The target is a bacterial four-helix bundle protein, with the sequence: MHNFKELKIWQKAIKVAEQVYILSSRFPSEEKYGLISQIRRSAISIPSNIAEGAGRNTNGEFKNFLGIANGSTNELCTQLIISEHLKLISEENIKPIINDLMEIQKMNFTLIKKFTN

The starting design is a 92-residue minibinder: MTEEEKQRLLKELREDMEEVIGKEEVEKTYEGFEKLPPEVKEFFEDTLVGLFMIALKYGKEEQAFRGLMKGIYNYFRDFVQEMLQKMKEAAQ

Computed backbone of the complex, before any changes:
């Protein structure tokens, strides 16, 4: 069992979720129940799955939830790319979030590998 | 997903990136990618497949698809450049 609040991957995922909420608040209100909702759900799913995995009793279970978090990371990355293409947000504004998602993926890989041994 | 299906999707993604970005630029990034350790390459290939499969769900209309391929390519290029830089620093 791991204290998830001390995990750097969780801390970064929380910051990403906060930034996604801030940036998506600038989207047109007609996207409130569509793209905004989807992006925010994906963003929250990342730290939620990390925390759930950290609360499990085995490294195998933790690795499984880290895999789910990585899927959510890919989904959020794609949704942000779509948002920039639709001109809902500029490339300059999504770049820091995309960089943080890449770091989350690298941390996820390292953790999964650590618990495979 | 089978390894055959994975490799087919990776080939399709590369071809689509080459059409949007340009063959010479994409080839340059793949040359760098091939220098990375096998386990790192396998990890990121799974990432690329994941991104591509999600992109396919949103559609292949030409302009939207161009944006998605450009975004995926930039993500790929940035990963490769960062990993190669980290390898150079570790060797010093």
């Amino acid at each position: 069992m791991h204290n998830f609040k001390e995990l750097k991957i969780w801390q970064k995922a929380i910051k990403v979720a906060e930034q996604v909420y801030i940036l998506s608040s600038r989207f047109p209100s007609e996207e409130k129940y569509g793209l905004i909702s989807q992006i925010r759900r994906s963003a929250i799913s990342i730290p939620s799955n990390i925390a759930e995995g950290a609360g499990r009793n085995t490294n195998g279970e933790f690795k499984n939830f880290l895999g789910i978090a990585n899927g959510s990371t890919n989904e959020l990355c794609t949704q942000l790319i779509i948002s920039e293409h639709l001109k809902l947000i500029s490339e300059e504004n999504i770049k820091p979030i995309i960089n943080d998602l890449m770091e989350i993926q690298k941390m996820n890989f390292t953790l999964i590998k650590k618990f495979t041994n | 997903m089978t390894e055959e299906e994975k490799q087919r999707l990776l080939k399709e993604l590369r071809e689509d990136m080459e059409e949007v970005i340009g063959k010479e630029e994409v080839e340059k990034t793949y040359e760098g990618f091939e220098k990375l350790p096998p386990e790192v390459k396998e990890f990121f290939e799974d990432t690329l497949v994941g991104l591509f499969m999600i992109a396919l769900k949103y559609g292949k209309e030409e302009q939207a698809f161009r944006g998605l391929m450009k975004g995926i390519y930039n993500y790929f290029r940035d990963f490769v450049q960062e990993m190669l830089q980290k390898m150079k620093e570790a060797a010093q």

The site lies on the target's helices, where nonpolar residues such as C77, I81, I82, I98, M102 and F109 sit among polar and charged ones, including N74, E75, T78, H85, K95, Q105, K106 and K113. All structures and changes in binding described here come from computation, not from experiment. The starting design, which has no reliably modelled position on the target, is the first running best. Each mutant is made by replacing binder residues in the running best and is compared with it.

## Mutant 1: Y75W and D78Y

Y75W and D78Y together are predicted to weaken binding. Both lie in binder helix 4, where one enlarges an aromatic side chain and the other trades a negative charge for a ring. Neither design docks convincingly, so contacts cannot explain the result, and the starting design is kept.

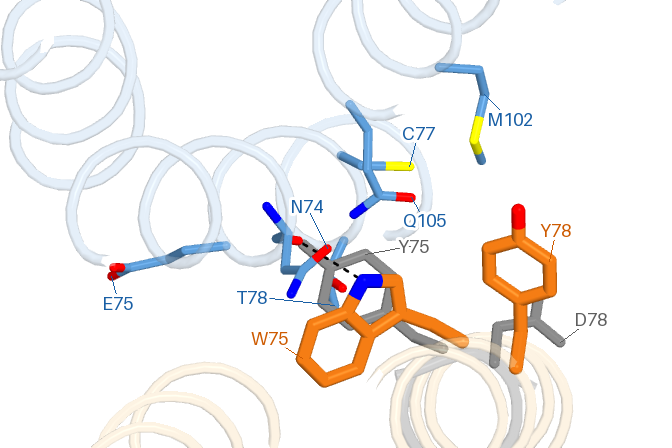
Y75W and D78Y near target N74, C77, M102 and Q105, with the old binder laid onto the new pose; old side chains are gray, new ones orange and target residues blue. Each close-up shows one of several predicted models, with close polar atoms joined by dashes; the description keeps to bonds found in a majority of the models.

## Mutant 2: F43M

With F43M, the modelled interaction gets weaker. Methionine keeps this helix 3 position nonpolar but substitutes a flexible chain for a rigid ring. The ring's shape may therefore matter, although there is no dependable pose in which to check this. F43 stays.

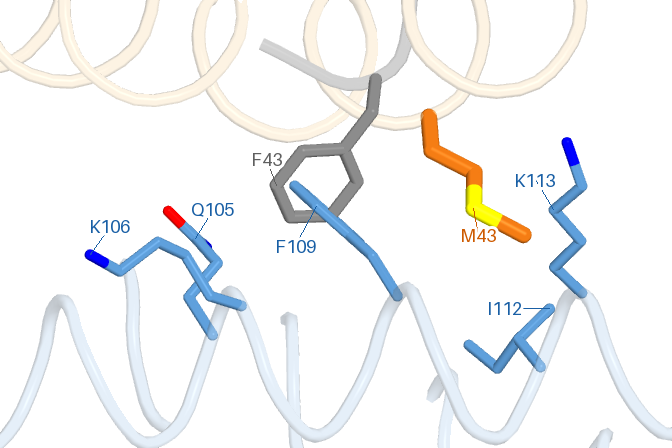
F43M with target Q105, K106, F109, I112 and K113.

## Mutant 3: T47D and A64Q

The mutant carrying T47D and A64Q is predicted to bind worse. It adds a charge to helix 3 and a longer, polar side chain to helix 4. Its placement on the target remains uncertain, which leaves the cause open, and both replacements are dropped.

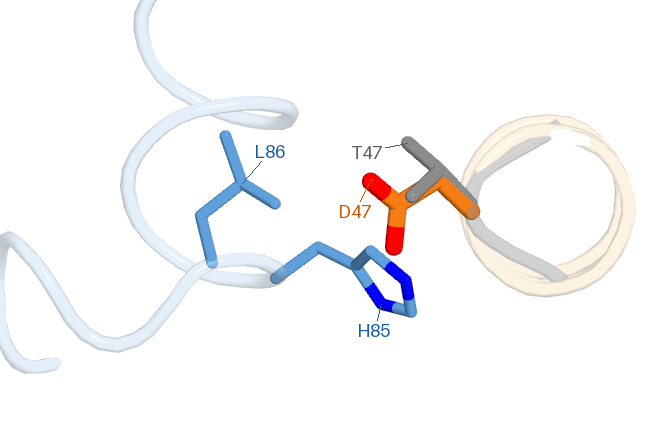
T47D beside target H85 and L86, with the old binder superimposed on the new pose.

## Mutant 4: F43V and A55Q

Combining F43V with A55Q is expected to reduce affinity. Helix 3 again loses its ring at position 43, now to a small branched residue, but the new glutamine could equally be responsible. No trustworthy binding mode emerges, and the running best is unchanged.

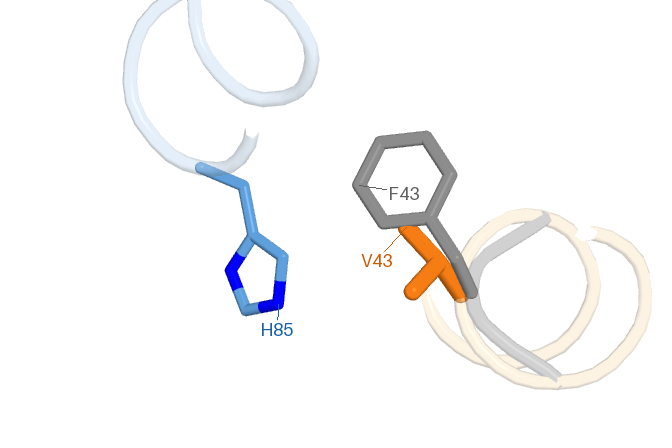
F43V shown with target H85.

## Mutant 5: E39L and F43I

E39L and F43I, both in helix 3, are predicted to weaken binding and are discarded. There are still no reliable contacts to interpret. Methionine, valine and isoleucine at binder position 43 all appear in poorer mutants, suggesting a preference for phenylalanine, though only methionine is tested alone.

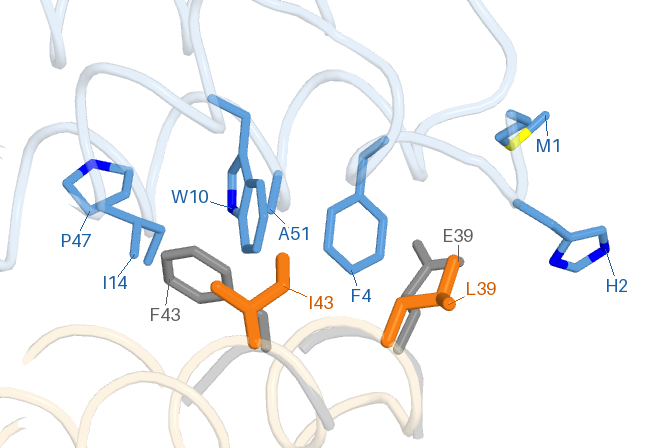
F43I and E39L near target F4, W10, I14 and P47, with the old binder laid onto the new pose.

## Mutant 6: D46L and L51F

With D46L and L51F, the design is predicted to bind better. It now adopts a well-defined pose, in which F51 on binder helix 3 rests against target N74 and C77, while L46 makes no consistent contact. The broad phenylalanine ring may cover this patch better than leucine, but removing the aspartate's charge could also help. The pair is carried forward as the running best.

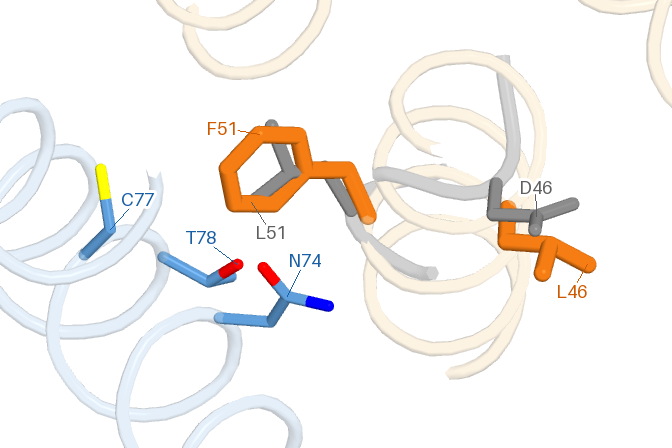
L51F and D46L with target N74, C77 and T78.

## Mutant 7: F33L and G67A

The modelled interaction gets stronger with F33L and G67A. In binder helix 4, G67 only grazes target I81 and H85, whereas A67 packs against H85. Alanine adds a methyl group and favors helix formation more than glycine does, and either effect may contribute. Position 33, in helix 2, has no stable target contact before or after, though an indirect role is possible. Both replacements are kept, despite the loss of a hydrogen bond from binder Y75 to the backbone of target M102.

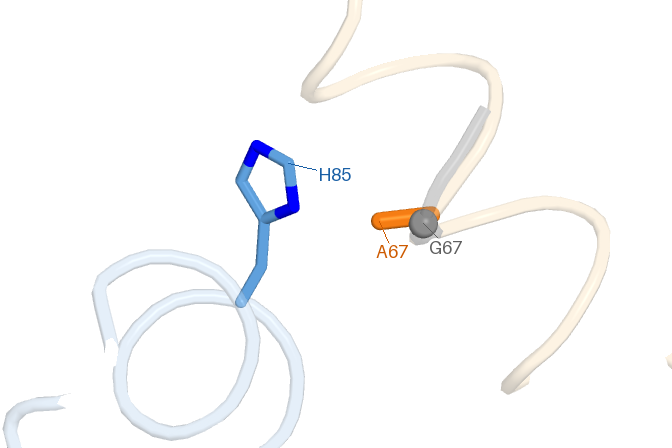
G67A beside target H85.

## Mutant 8: K60E

K60E is expected to reduce affinity sharply. The original lysine sits in a binder loop without lasting target contacts, yet the mutant can no longer be placed reliably. The contacts do not explain this; charge reversal might disturb the binder's own electrostatics or its approach to the target. K60 is retained.

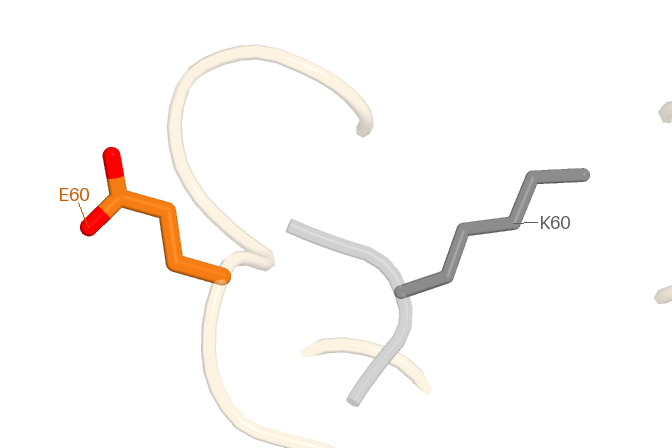
K60E laid onto the earlier pose, with no target residue close enough to draw.

## Mutant 9: Q63Y

The Q63Y mutant is predicted to bind far worse and is set aside. Q63, in binder helix 4, just brushes target H85, and with tyrosine the docking becomes uncertain. A bulky ring may be hard to accommodate at this edge of the interface.

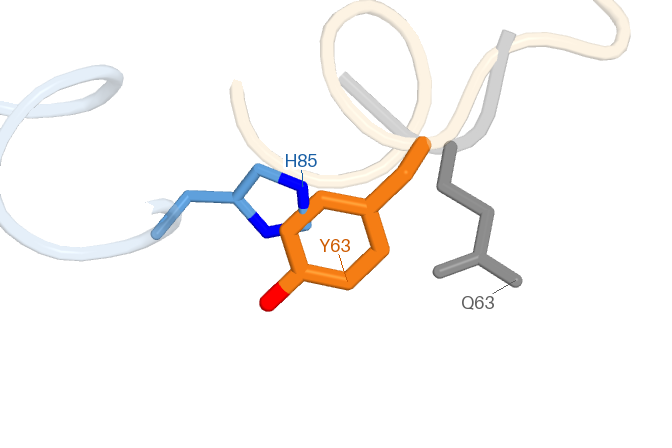
Q63Y next to target H85, overlaid on the earlier pose.

## Mutant 10: Q63F and Y75H

Q63F with Y75H makes the modelled interaction much weaker. In the running best, binder Y75 lies against target I98 and M102 and hydrogen-bonds to Q105; the mutant has no settled pose. Histidine is smaller and may not provide both kinds of contact. However, a ring at position 63, near target H85, is already unfavorable in Q63Y, so the loss cannot be assigned to Y75H. Neither is kept.

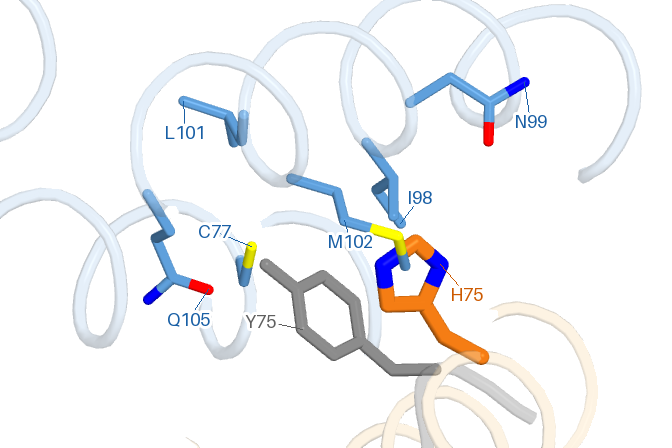
Y75H on the earlier pose, among target C77, I98, M102 and Q105.

## Mutant 11: F79R

F79R is predicted to weaken binding greatly. F79 in binder helix 4 packs against target M102 and K106, and with arginine a defined pose is lost. A ring suits methionine and the hydrocarbon stem of lysine, whereas arginine would probably bring two positive charges together. The phenylalanine stays.

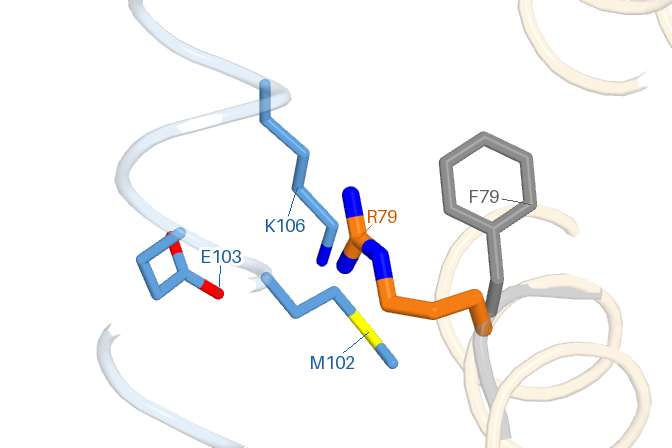
F79R on the earlier pose, facing target M102, E103 and K106.

## Mutant 12: D16A and A64I

Together, D16A and A64I are expected to enhance affinity. A64 in binder helix 4 scarcely reaches target I82 and H85, while the larger I64 packs against I82, a natural pairing of branched nonpolar side chains. Binder Y58 also gains packing against target E75. Position 16, in helix 1, has no regular target contact in either form, so A64I is the likelier contributor, although it is not tested alone. Both enter the running best.

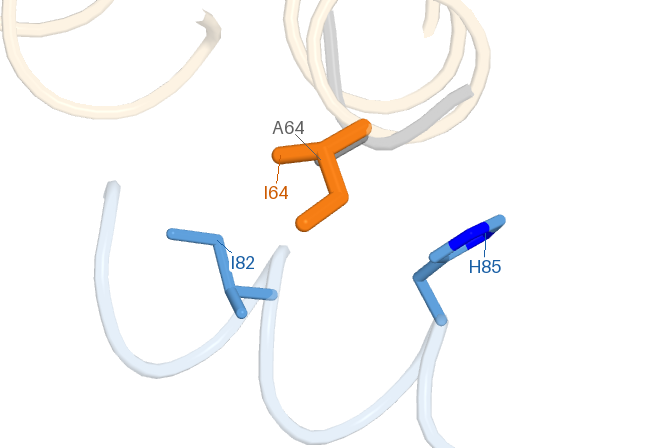
A64I with target I82 and H85.

## Mutant 13: E62P and M83Q

The design with E62P and M83Q, both in helix 4, is predicted to bind much worse. The contacts offer little explanation: position 62 still has no steady partner, Q83 skims target K106 as M83 does, and binder F43 even gains packing against that lysine. Proline might distort the helix, or glutamine might remove useful internal packing. The pair is dropped.

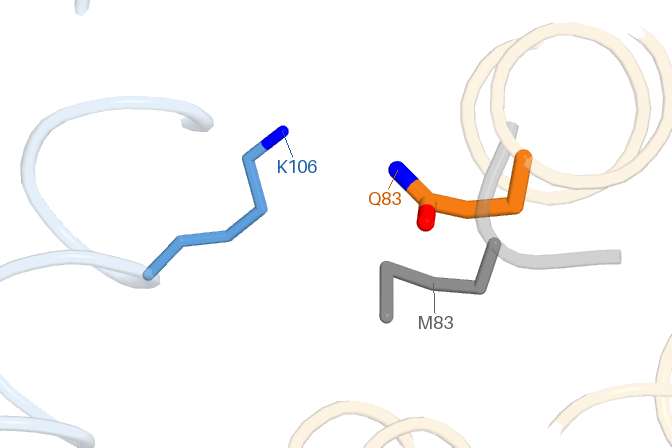
M83Q beside target K106.

## Mutant 14: L68Y and I72L

L68Y and I72L are expected to reduce affinity severely and are not adopted. On binder helix 4, L68 nestles among target T78, I81 and I82, while I72 lightly touches I81. The mutant lacks a dependable pose. Tyrosine is plausibly too long and polar for this largely nonpolar patch, though altered branching at position 72 may also matter.

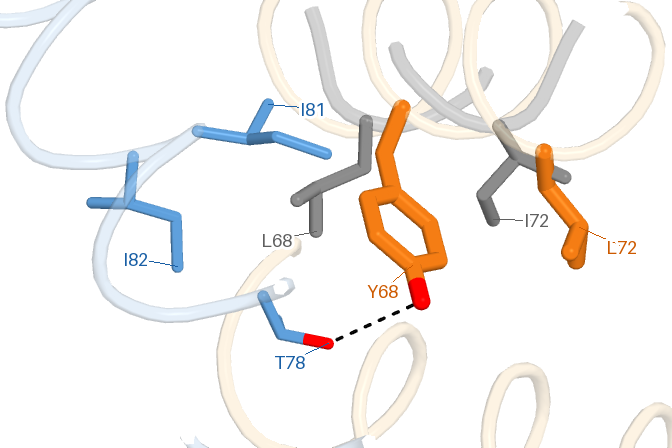
L68Y and I72L with target T78, I81 and I82.

## Mutant 15: F51Y and Y58H

With F51Y and Y58H, the modelled interaction becomes far weaker. Both alter contact residues of binder helix 3: F51 meets target N74 and C77, and Y58 lies against target E75 and I82 while hydrogen-bonding to E75. Afterwards the binder's placement is unresolved. A hydroxyl at position 51 may be costly to bury, or histidine may fall short of the glutamate. The running best stands.

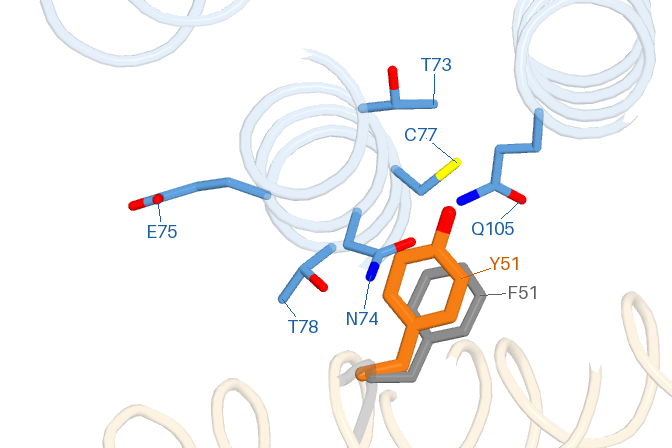
F51Y overlaid on the earlier pose, near target N74, C77, T78 and Q105.

## Mutant 16: T47N and G71V

T47N and G71V are predicted to weaken binding substantially. Binder T47, in helix 3, makes glancing contact with target N70, N74 and Q105, as does G71, in helix 4, with target I81. The mutant does not dock with any certainty. Glycine may permit a close approach that valine obstructs, but the asparagine's effect cannot be separated. Both are rejected.

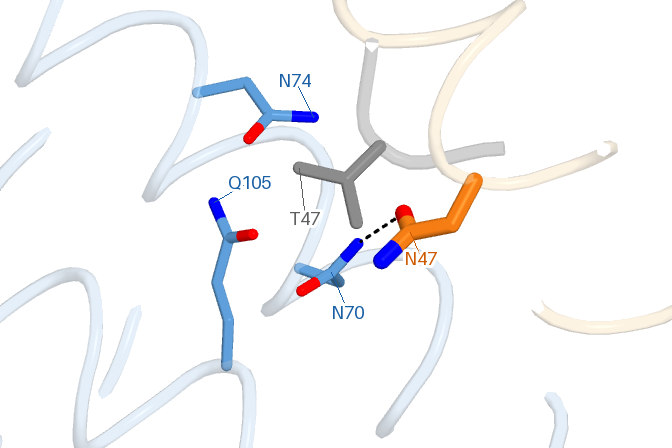
T47N with target N70, N74 and Q105.

## Mutant 17: F52Y

The F52Y mutant is predicted to bind better and becomes the running best. Neither ring at this helix 3 position contacts the target consistently, but binder Y58 gains packing against target T78. The added hydroxyl therefore seems to act indirectly, perhaps by adjusting how the helix sits.

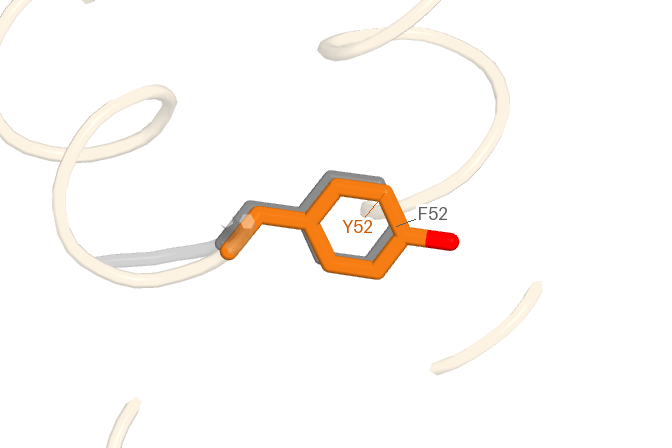
F52Y, with no target residue near enough to be shown.

## Mutant 18: I54V

I54V is expected to reduce affinity greatly. I54 in binder helix 3 spans target N74, E75 and T78, whereas valine, one carbon smaller, reaches only E75 and T78. This suggests that a close fit matters even against polar residues, whose carbon atoms also offer packing surface. Isoleucine is retained.

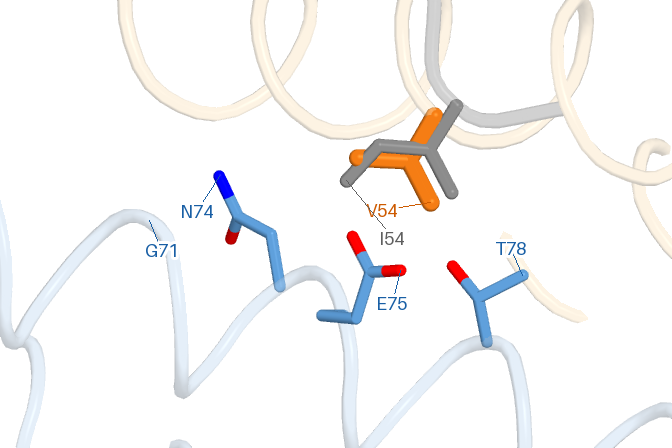
I54V facing target G71, N74, E75 and T78.

## Mutant 19: E39V and F79L

The modelled interaction is much weaker with E39V and F79L. Binder V39 still packs against target F109, but the glutamate's salt bridge to target K113 gives way to simple packing. Binder L79 keeps target M102 and loses K106. Farther away, binder Y58 loses its hydrogen bond to target E75 and its packing against E75 and T78. Any of these losses could contribute, and neither replacement is kept.

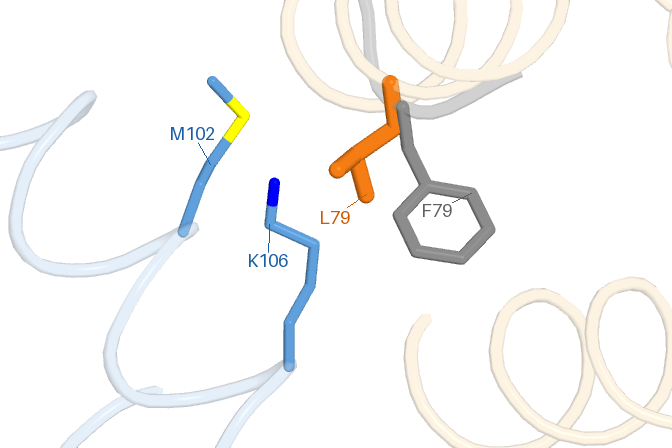
F79L with target M102 and K106.

## The resulting design and its interface

The overall best is mutant 17, which carries D16A, F33L, D46L, L51F, F52Y, A64I and G67A. It has a confidently modelled interface and is predicted to bind far better than the starting design.

Its sequence is: MTEEEKQRLLKELREAMEEVIGKEEVEKTYEGLEKLPPEVKEFFELTLVGFYMIALKYGKEEQIFRALMKGIYNYFRDFVQEMLQKMKEAAQ

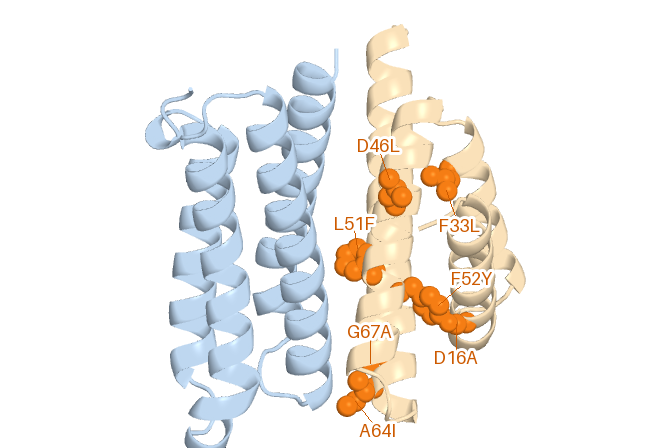
The whole final complex, with the target pale blue, the binder pale orange and side chains that differ from the start as orange spheres.

The predictions favor a binder that lays two helices across this site with closely fitted nonpolar side chains. On helix 3, these are phenylalanine at 43 against target Q105 and F109, valine at 40 against F109, phenylalanine at 51 against N74 and C77, and isoleucine at 54 across N74, E75 and T78. On helix 4, isoleucine at 64, alanine at 67 and leucine at 68 cover target T78, I81, I82 and H85, while phenylalanine at 79 meets M102 and K106.

Tyrosines supply both packing and hydrogen bonds: binder Y58 bonds to target E75 and Q79, and binder Y75 to target Q105. Tyrosine is also favored at 52, without steady contact. Acidic binder residues E39, D78 and E82 form salt bridges with target K113, K95 and K106, respectively, though none is tested alone. The charge match is imperfect, since binder R77, E82 and K86 lie near the like charges of target K95, E103 and K106.

The predictions argue most directly against shortening binder I54, exchanging F43 for methionine, and placing glutamate at 60, tyrosine at 63 or arginine at 79. Paired replacements suggest, less firmly, that a binder should also avoid extra bulk at 68 and 71 and keep its tyrosines at 58 and 75.